The target is a Costars family protein from Oryzinae, possibly one domain of it.

Target sequence: MNVEEEVGKLKEEIQRLGQKQPDGSYKVTFGVIFNDDRCANIFEALVGTLRAAKKRKIVKYDGELLLQGAHDNVEITLLPPPAVAAA

Starting nanobody, numbered sequentially along the chain: QVQLVESGGGLVQAGGSLRLSCAASGYTSSDYSVGWFRQAPGKEREGVAAMQLNGKEILYADSVKGRFTISRDKGKNTVYLQMDSLKPEDTATYYCAAFFRIARYKWESHWGQGTQVTVSS

Every structure and binding effect described here is a computational prediction, and none has been measured.

What does L53->E do in the nanobody's CDR2?

Prediction: Computed binding goes down. L53 rests against Q68 in a target loop, and with glutamate there the variant cannot be placed reliably on the target. A charged group may be a poor substitute for leucine's nonpolar surface at this spot. The starting design remains the parent sequence.

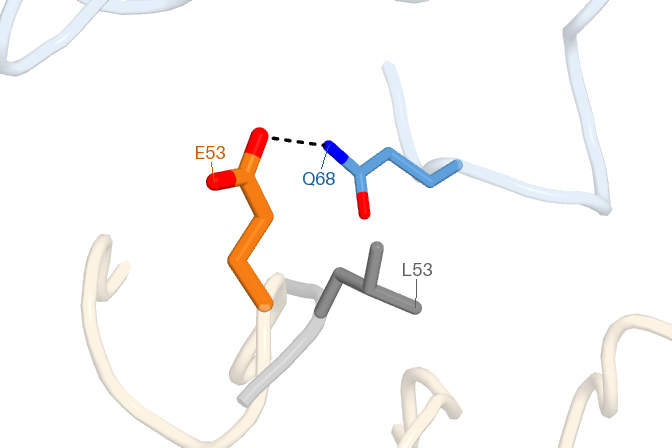
L53->E is shown beside target Q68, with the old side chain gray, the new one orange and target residues blue. Only one of the repeated predictions is pictured each time, with dashes for its possible hydrogen bonds; the discussion ignores those that don't recur across predictions.

How does D31->N in CDR1 fare?

Prediction: The calculation favors it. The change removes a negative charge while preserving the side chain's shape. Neither residue holds a lasting contact with the target, and elsewhere the binder's W107 stops leaning on target D72, so the contacts do not explain the gain. N31 joins the parent sequence.

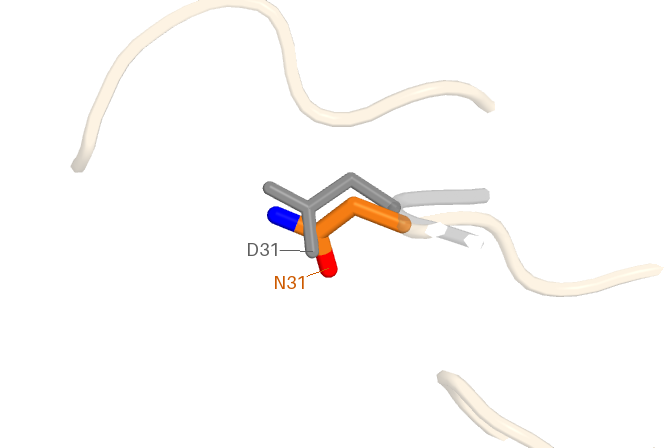
The D31->N site is shown, with no target residue near enough to draw.

What happens when K56->Y in CDR2 is combined with F99->V and W107->S in CDR3?

Prediction: Predicted affinity decreases sharply. In the parent sequence, K56 only grazes target A40 and E44, but F99 lies against target L67, G69 and A70. W107 covers target F34, Q68 and G69 and hydrogen-bonds to D72. The variant has no dependable binding pose. Removing both aromatic side chains is a plausible cause, though the three changes cannot be separated, and all are dropped.

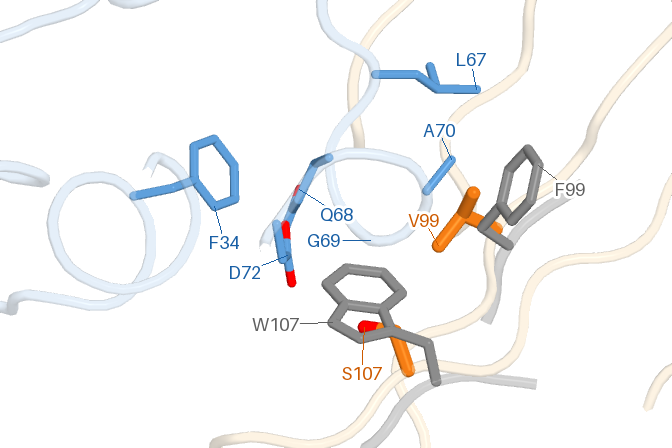
F99->V and W107->S are shown with target F34, L67, Q68, G69, A70 and D72.

What follows from R104->H in CDR3?

Prediction: Computed binding falls steeply. R104 forms a salt bridge with target D37 and a hydrogen bond to the backbone of target N35, whereas H104 keeps no consistent contact. The backbone hydrogen bond from binder L53 to target Q68 also disappears. Histidine is shorter and mostly neutral, so it probably lacks both the reach and the charge to engage this helical patch. R104 stays.

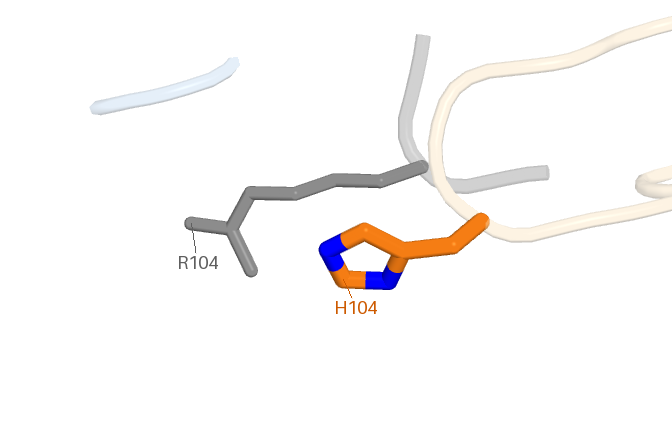
R104->H is shown with the old binder laid onto the new pose and no target residue close enough to draw.

What is the effect of S33->T in CDR1?

Prediction: It is strongly disfavored by the calculation. S33 sits against target L67 and hydrogen-bonds to the backbone of target Q68. Threonine also has a hydroxyl, yet the variant finds no convincing position on the target. Its extra methyl group may crowd the loop or turn the hydroxyl away from its partner. Serine is retained.

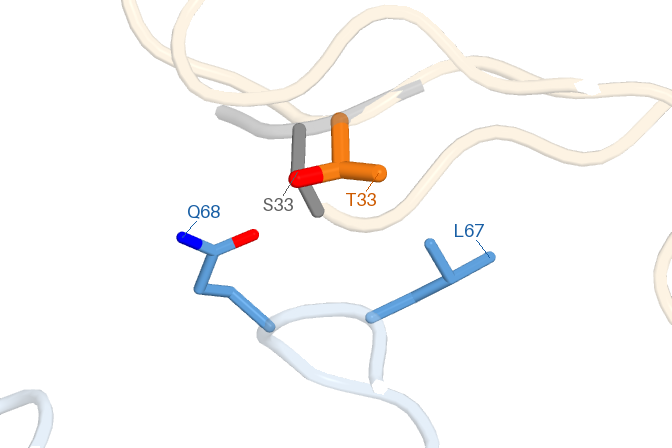
S33->T is shown next to target L67 and Q68.

How does the model respond to R101->F in CDR3?

Prediction: Predicted affinity increases. R101 hydrogen-bonds to target N35, while F101 has no persistent partner on the target. The contacts offer no reason for the improvement, but they suggest that this hydrogen bond is dispensable here. The parent sequence now carries N31 and F101.

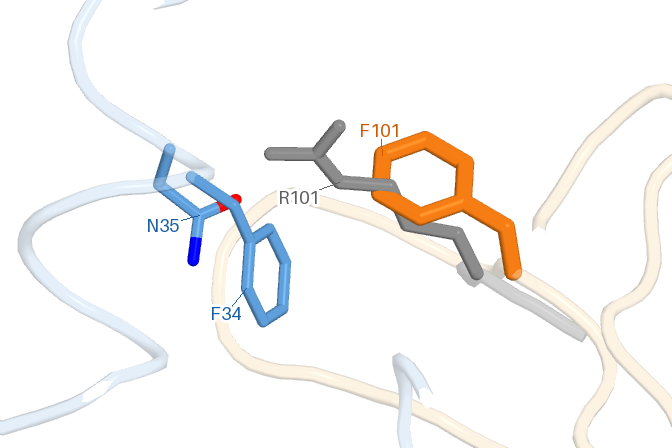
R101->F is shown near target F34 and N35.

What do L53->F and L59->F in CDR2 do together with F99->I in CDR3?

Prediction: Computed binding drops a long way. Before the changes, L53 hydrogen-bonds through its backbone to target Q68, L59 touches target V47, and F99 covers target L67, G69 and A70. Afterward the complex cannot be modelled with confidence. All three positions remain hydrophobic, which suggests that shape matters as well, although no single change can be blamed. None is kept.

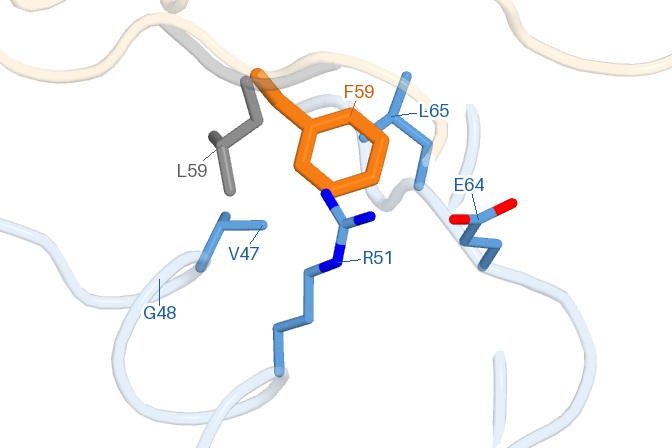
L59->F is shown with target V47, G48, R51, E64 and L65, the variant laid onto the earlier design's pose.

Does I102->L in CDR3 make a difference?

Prediction: Predicted affinity is essentially unchanged. Neither side chain engages the target in a sustained way, and exchanging one nonpolar isomer for another alters little chemistry. The parent sequence keeps I102.

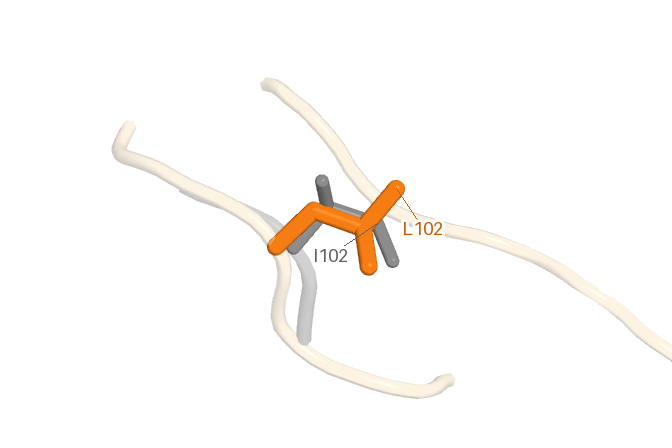
The I102->L site is shown, with no target residue within drawing range.

What comes of E108->D, also in CDR3?

Prediction: Computed binding stays about level. The side chain becomes shorter but keeps its negative charge, and neither version has a stable target contact. Binder Y105 gains a contact with target G31, with no evident benefit. The parent sequence keeps E108.

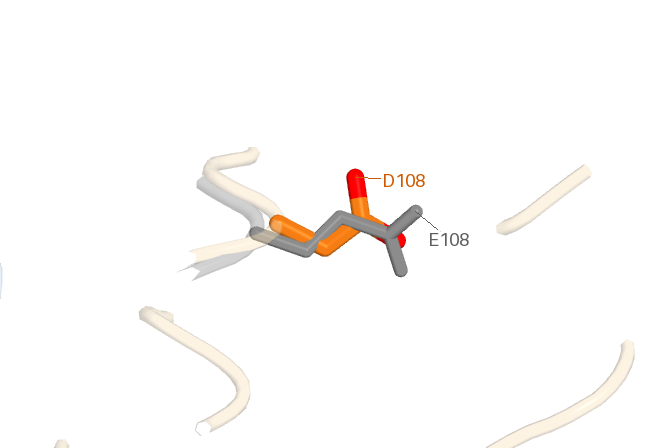
The E108->D site is shown, with no target residue close enough to include.

How does S33->Y in CDR1 turn out?

Prediction: The calculation disfavors it heavily. In the parent sequence, S33 nestles against target L67 and Q68 and hydrogen-bonds to the Q68 backbone. With tyrosine, no trustworthy pose emerges. Threonine and tyrosine both offer a hydroxyl and both are larger than serine, so limited room is the likeliest shared explanation. S33 stays.

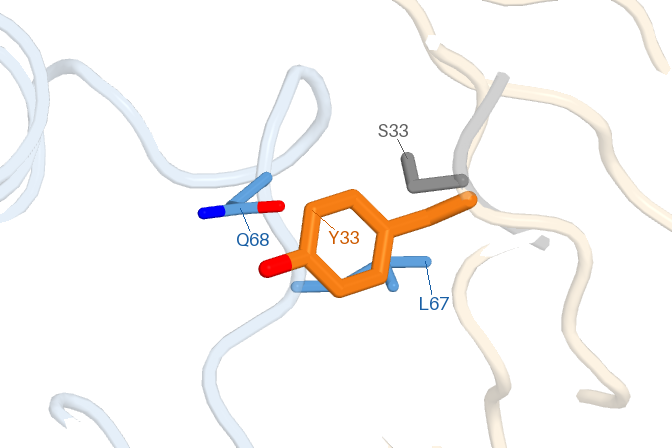
S33->Y is shown with target L67 and Q68, the variant laid onto the earlier design's pose.

What results from G35->R in CDR1 with R104->K and Y105->K in CDR3?

Prediction: There is a large decrease in predicted affinity. Binder G35 lies at the fringe of target L67, R104 pairs with target D37, and Y105 rests on target N35. The variant's placement is too uncertain to assign new contacts. Arginine may not fit where glycine was, and lysine preserves the charge at 104 but not arginine's hydrogen-bonding geometry. These possibilities cannot be told apart, and the set is discarded.

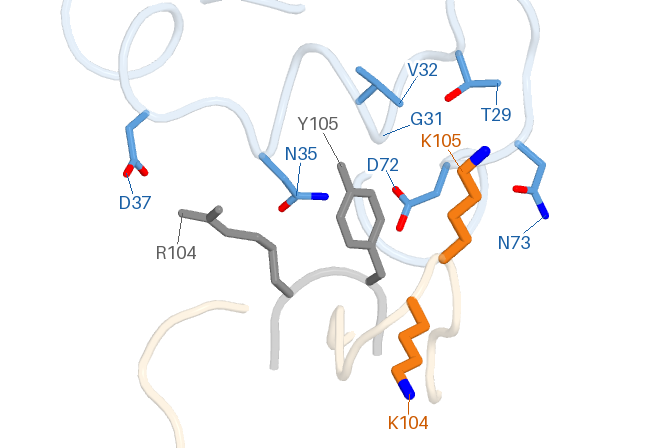
Y105->K and R104->K are shown with target T29, G31, V32, N35, D37, D72 and N73.

What about V34->W in CDR1 together with F99->V and W107->F in CDR3?

Prediction: Computed binding goes down markedly. Binder position 34 only brushes target L67 with either residue. V99 keeps the contacts of F99 and adds target Q68. F107 lies against target G69 and D72, but loses tryptophan's contacts with F34 and Q68 and, lacking the ring NH, its hydrogen bond to D72. Elsewhere, binder L59 gains target G48 and binder S109 gains target A70. The losses at 107 may contribute, but that change is not isolated. The parent sequence stands.

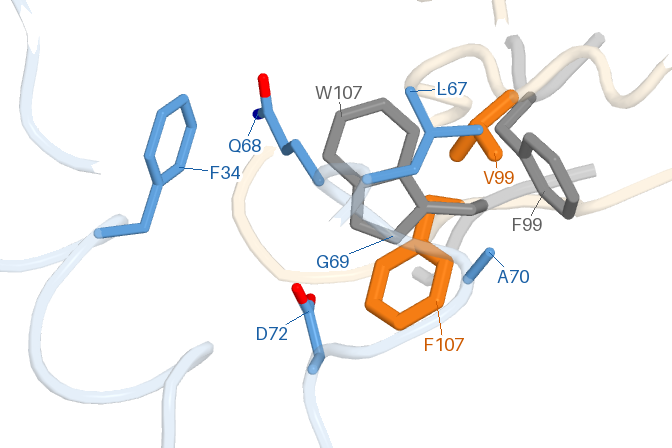
F99->V and W107->F are shown with target F34, L67, Q68, G69, A70 and D72.

What does F99->M do by itself?

Prediction: Predicted affinity decreases greatly. Methionine reaches target L67, G69 and A70, as phenylalanine does, and Q68 as well. However, binder S33 loses its hydrogen bond to the target Q68 backbone, and binder R104 loses its salt bridge with target D37. The phenyl ring may seat the loop in a way that supports these other interactions, so touching more residues need not mean a better fit. F99 is retained.

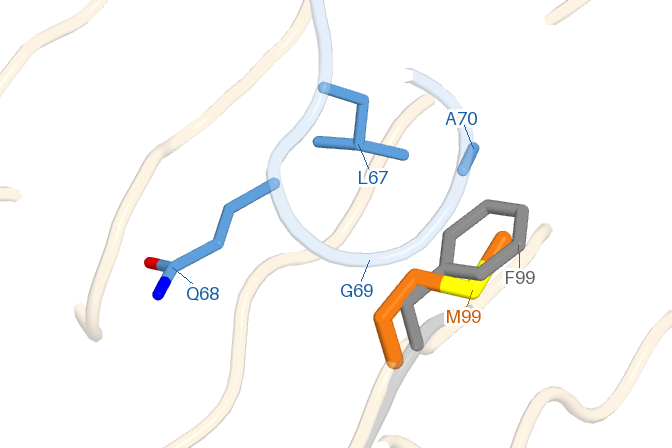
F99->M is shown against target L67, Q68, G69 and A70.

Where does E57->I in CDR2 lead?

Prediction: This variant is strongly disfavored by the calculation. E57 lies along target A45 and V47 and hydrogen-bonds to the backbone of V47 and G48, near the start of a helix. Exposed backbone NH groups at such a site are natural partners for a carboxylate. Isoleucine's side chain cannot accept hydrogen bonds, which may be why the variant has no well-defined pose. E57 stays.

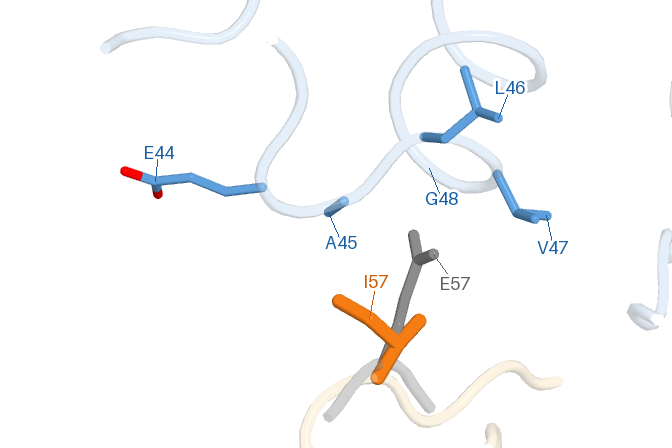
E57->I is shown with target E44, A45, L46, V47 and G48, the variant laid onto the earlier design's pose.

How does L53->G in CDR2 fare alongside F99->Y and Y105->R in CDR3?

Prediction: Computed binding is much lower. G53 loses leucine's backbone hydrogen bond to target Q68 and only skims that residue. Y99 keeps the contacts with target L67, G69 and A70, but R105 gives up tyrosine's contact with target N35. The salt bridge from binder R104 to target D37 also goes. The decline may reflect weakening on both sides of the interface, and it cannot be assigned to one change. None is carried forward.

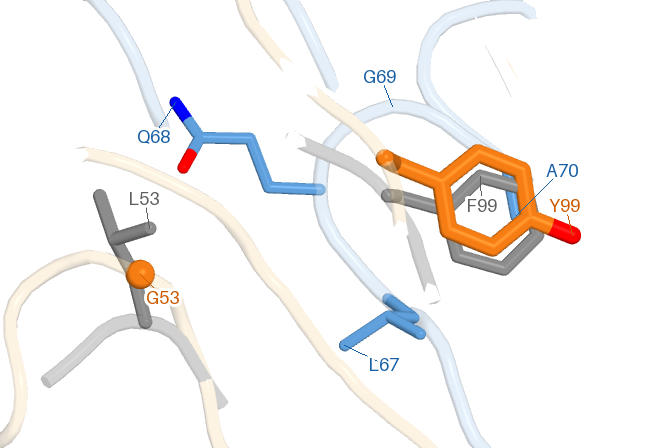
F99->Y and L53->G are shown with target L67, Q68, G69 and A70.

What is the outcome of E57->F?

Prediction: Predicted affinity falls substantially. The parent sequence's contacts with target A45, V47 and G48 give way to an uncertain pose. Isoleucine and phenylalanine differ in shape, but neither can reproduce glutamate's hydrogen bonds to the target backbone. This supports the inference that the site needs a polar acceptor despite its nonpolar side chains. Glutamate is kept.

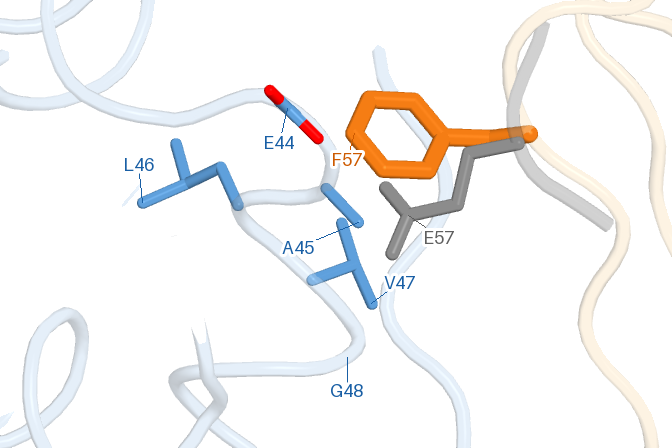
E57->F is shown with target E44, A45, L46, V47 and G48, the variant laid onto the earlier design's pose.

How is Q52->Y in CDR2 judged?

Prediction: The calculation disfavors it by a wide margin. Q52 hydrogen-bonds to the backbone of target L66 and Q68 while lying against L67 and Q68. With tyrosine, the model settles on no reliable arrangement. Glutamine's slim amide can both donate and accept hydrogen bonds, and a bulky ring probably cannot match that geometry. Q52 remains.

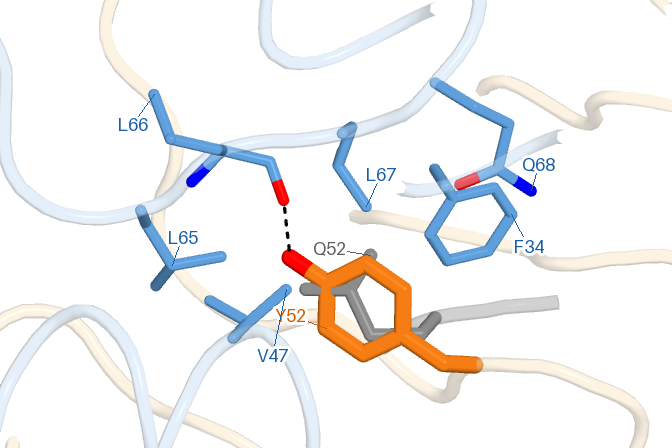
Q52->Y is shown among target F34, V47, L65, L66, L67 and Q68.

What happens when F101->R, I102->L and E108->D are made together in CDR3?

Prediction: Computed binding goes up. R101 regains the hydrogen bond to target N35 that F101 lacks, while positions 102 and 108 still have no regular target contact. The restored bond cannot simply take the credit, because replacing R101 with phenylalanine was favored earlier. I102->L and E108->D were each about neutral alone, so the benefit may depend on the combination. All three changes are carried forward.

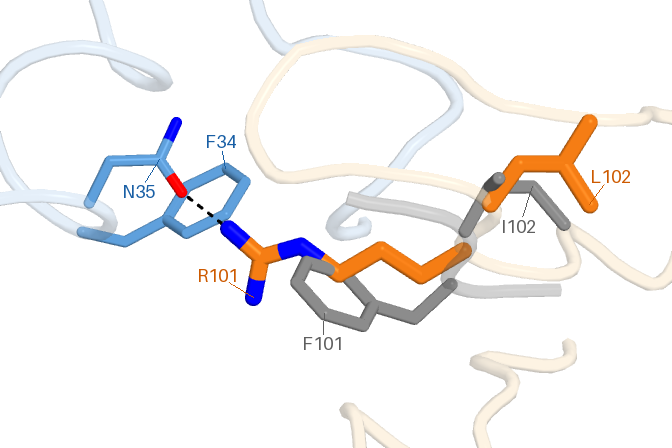
F101->R and I102->L are shown near target F34 and N35.

This variant is the best overall, with a confidently modelled interface and a predicted affinity far above that of the starting design. It differs from the start by D31->N, I102->L and E108->D.

Final sequence: QVQLVESGGGLVQAGGSLRLSCAASGYTSSNYSVGWFRQAPGKEREGVAAMQLNGKEILYADSVKGRFTISRDKGKNTVYLQMDSLKPEDTATYYCAAFFRLARYKWDSHWGQGTQVTVSS

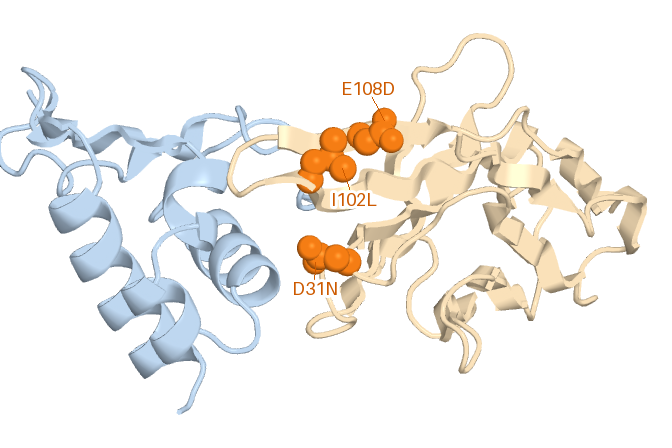
The whole final complex is shown with the target pale blue, the binder pale orange and the side chains that differ from the start as orange spheres.

The predictions favor a binder that fits closely around the target loop from L66 to A70. That means a small serine at binder position 33 and a glutamine at 52 to hydrogen-bond with the loop's backbone, leucine at 53 beside target Q68, and phenylalanine at 99 over target L67, G69 and A70. Binder W107 adds a broad ring and a hydrogen bond to target D72, although it was only replaced in combination with other changes.

On either side of this loop, the calculation favors charged anchors: binder E57 against the backbone of target L46 to G48, and binder R104 paired with target D37. Binder Y105 lies against target N35 and L59 against target V47. In the framework, F37 meets target L67, Y60 hydrogen-bonds through its backbone to target R51, and D62 forms salt bridges with target R51 and K55, though none of these three was varied.

The changes to avoid, according to the predictions, are extra bulk at binder positions 33 and 52, an acid at 53, nonpolar side chains at 57, methionine at 99 and histidine at 104. Position 101 accepts arginine or phenylalanine, depending on context. The computed gains that survive come from conservative changes at 31, 102 and 108, away from direct contact and for reasons the contacts do not reveal, with the residues that carry the interface left intact.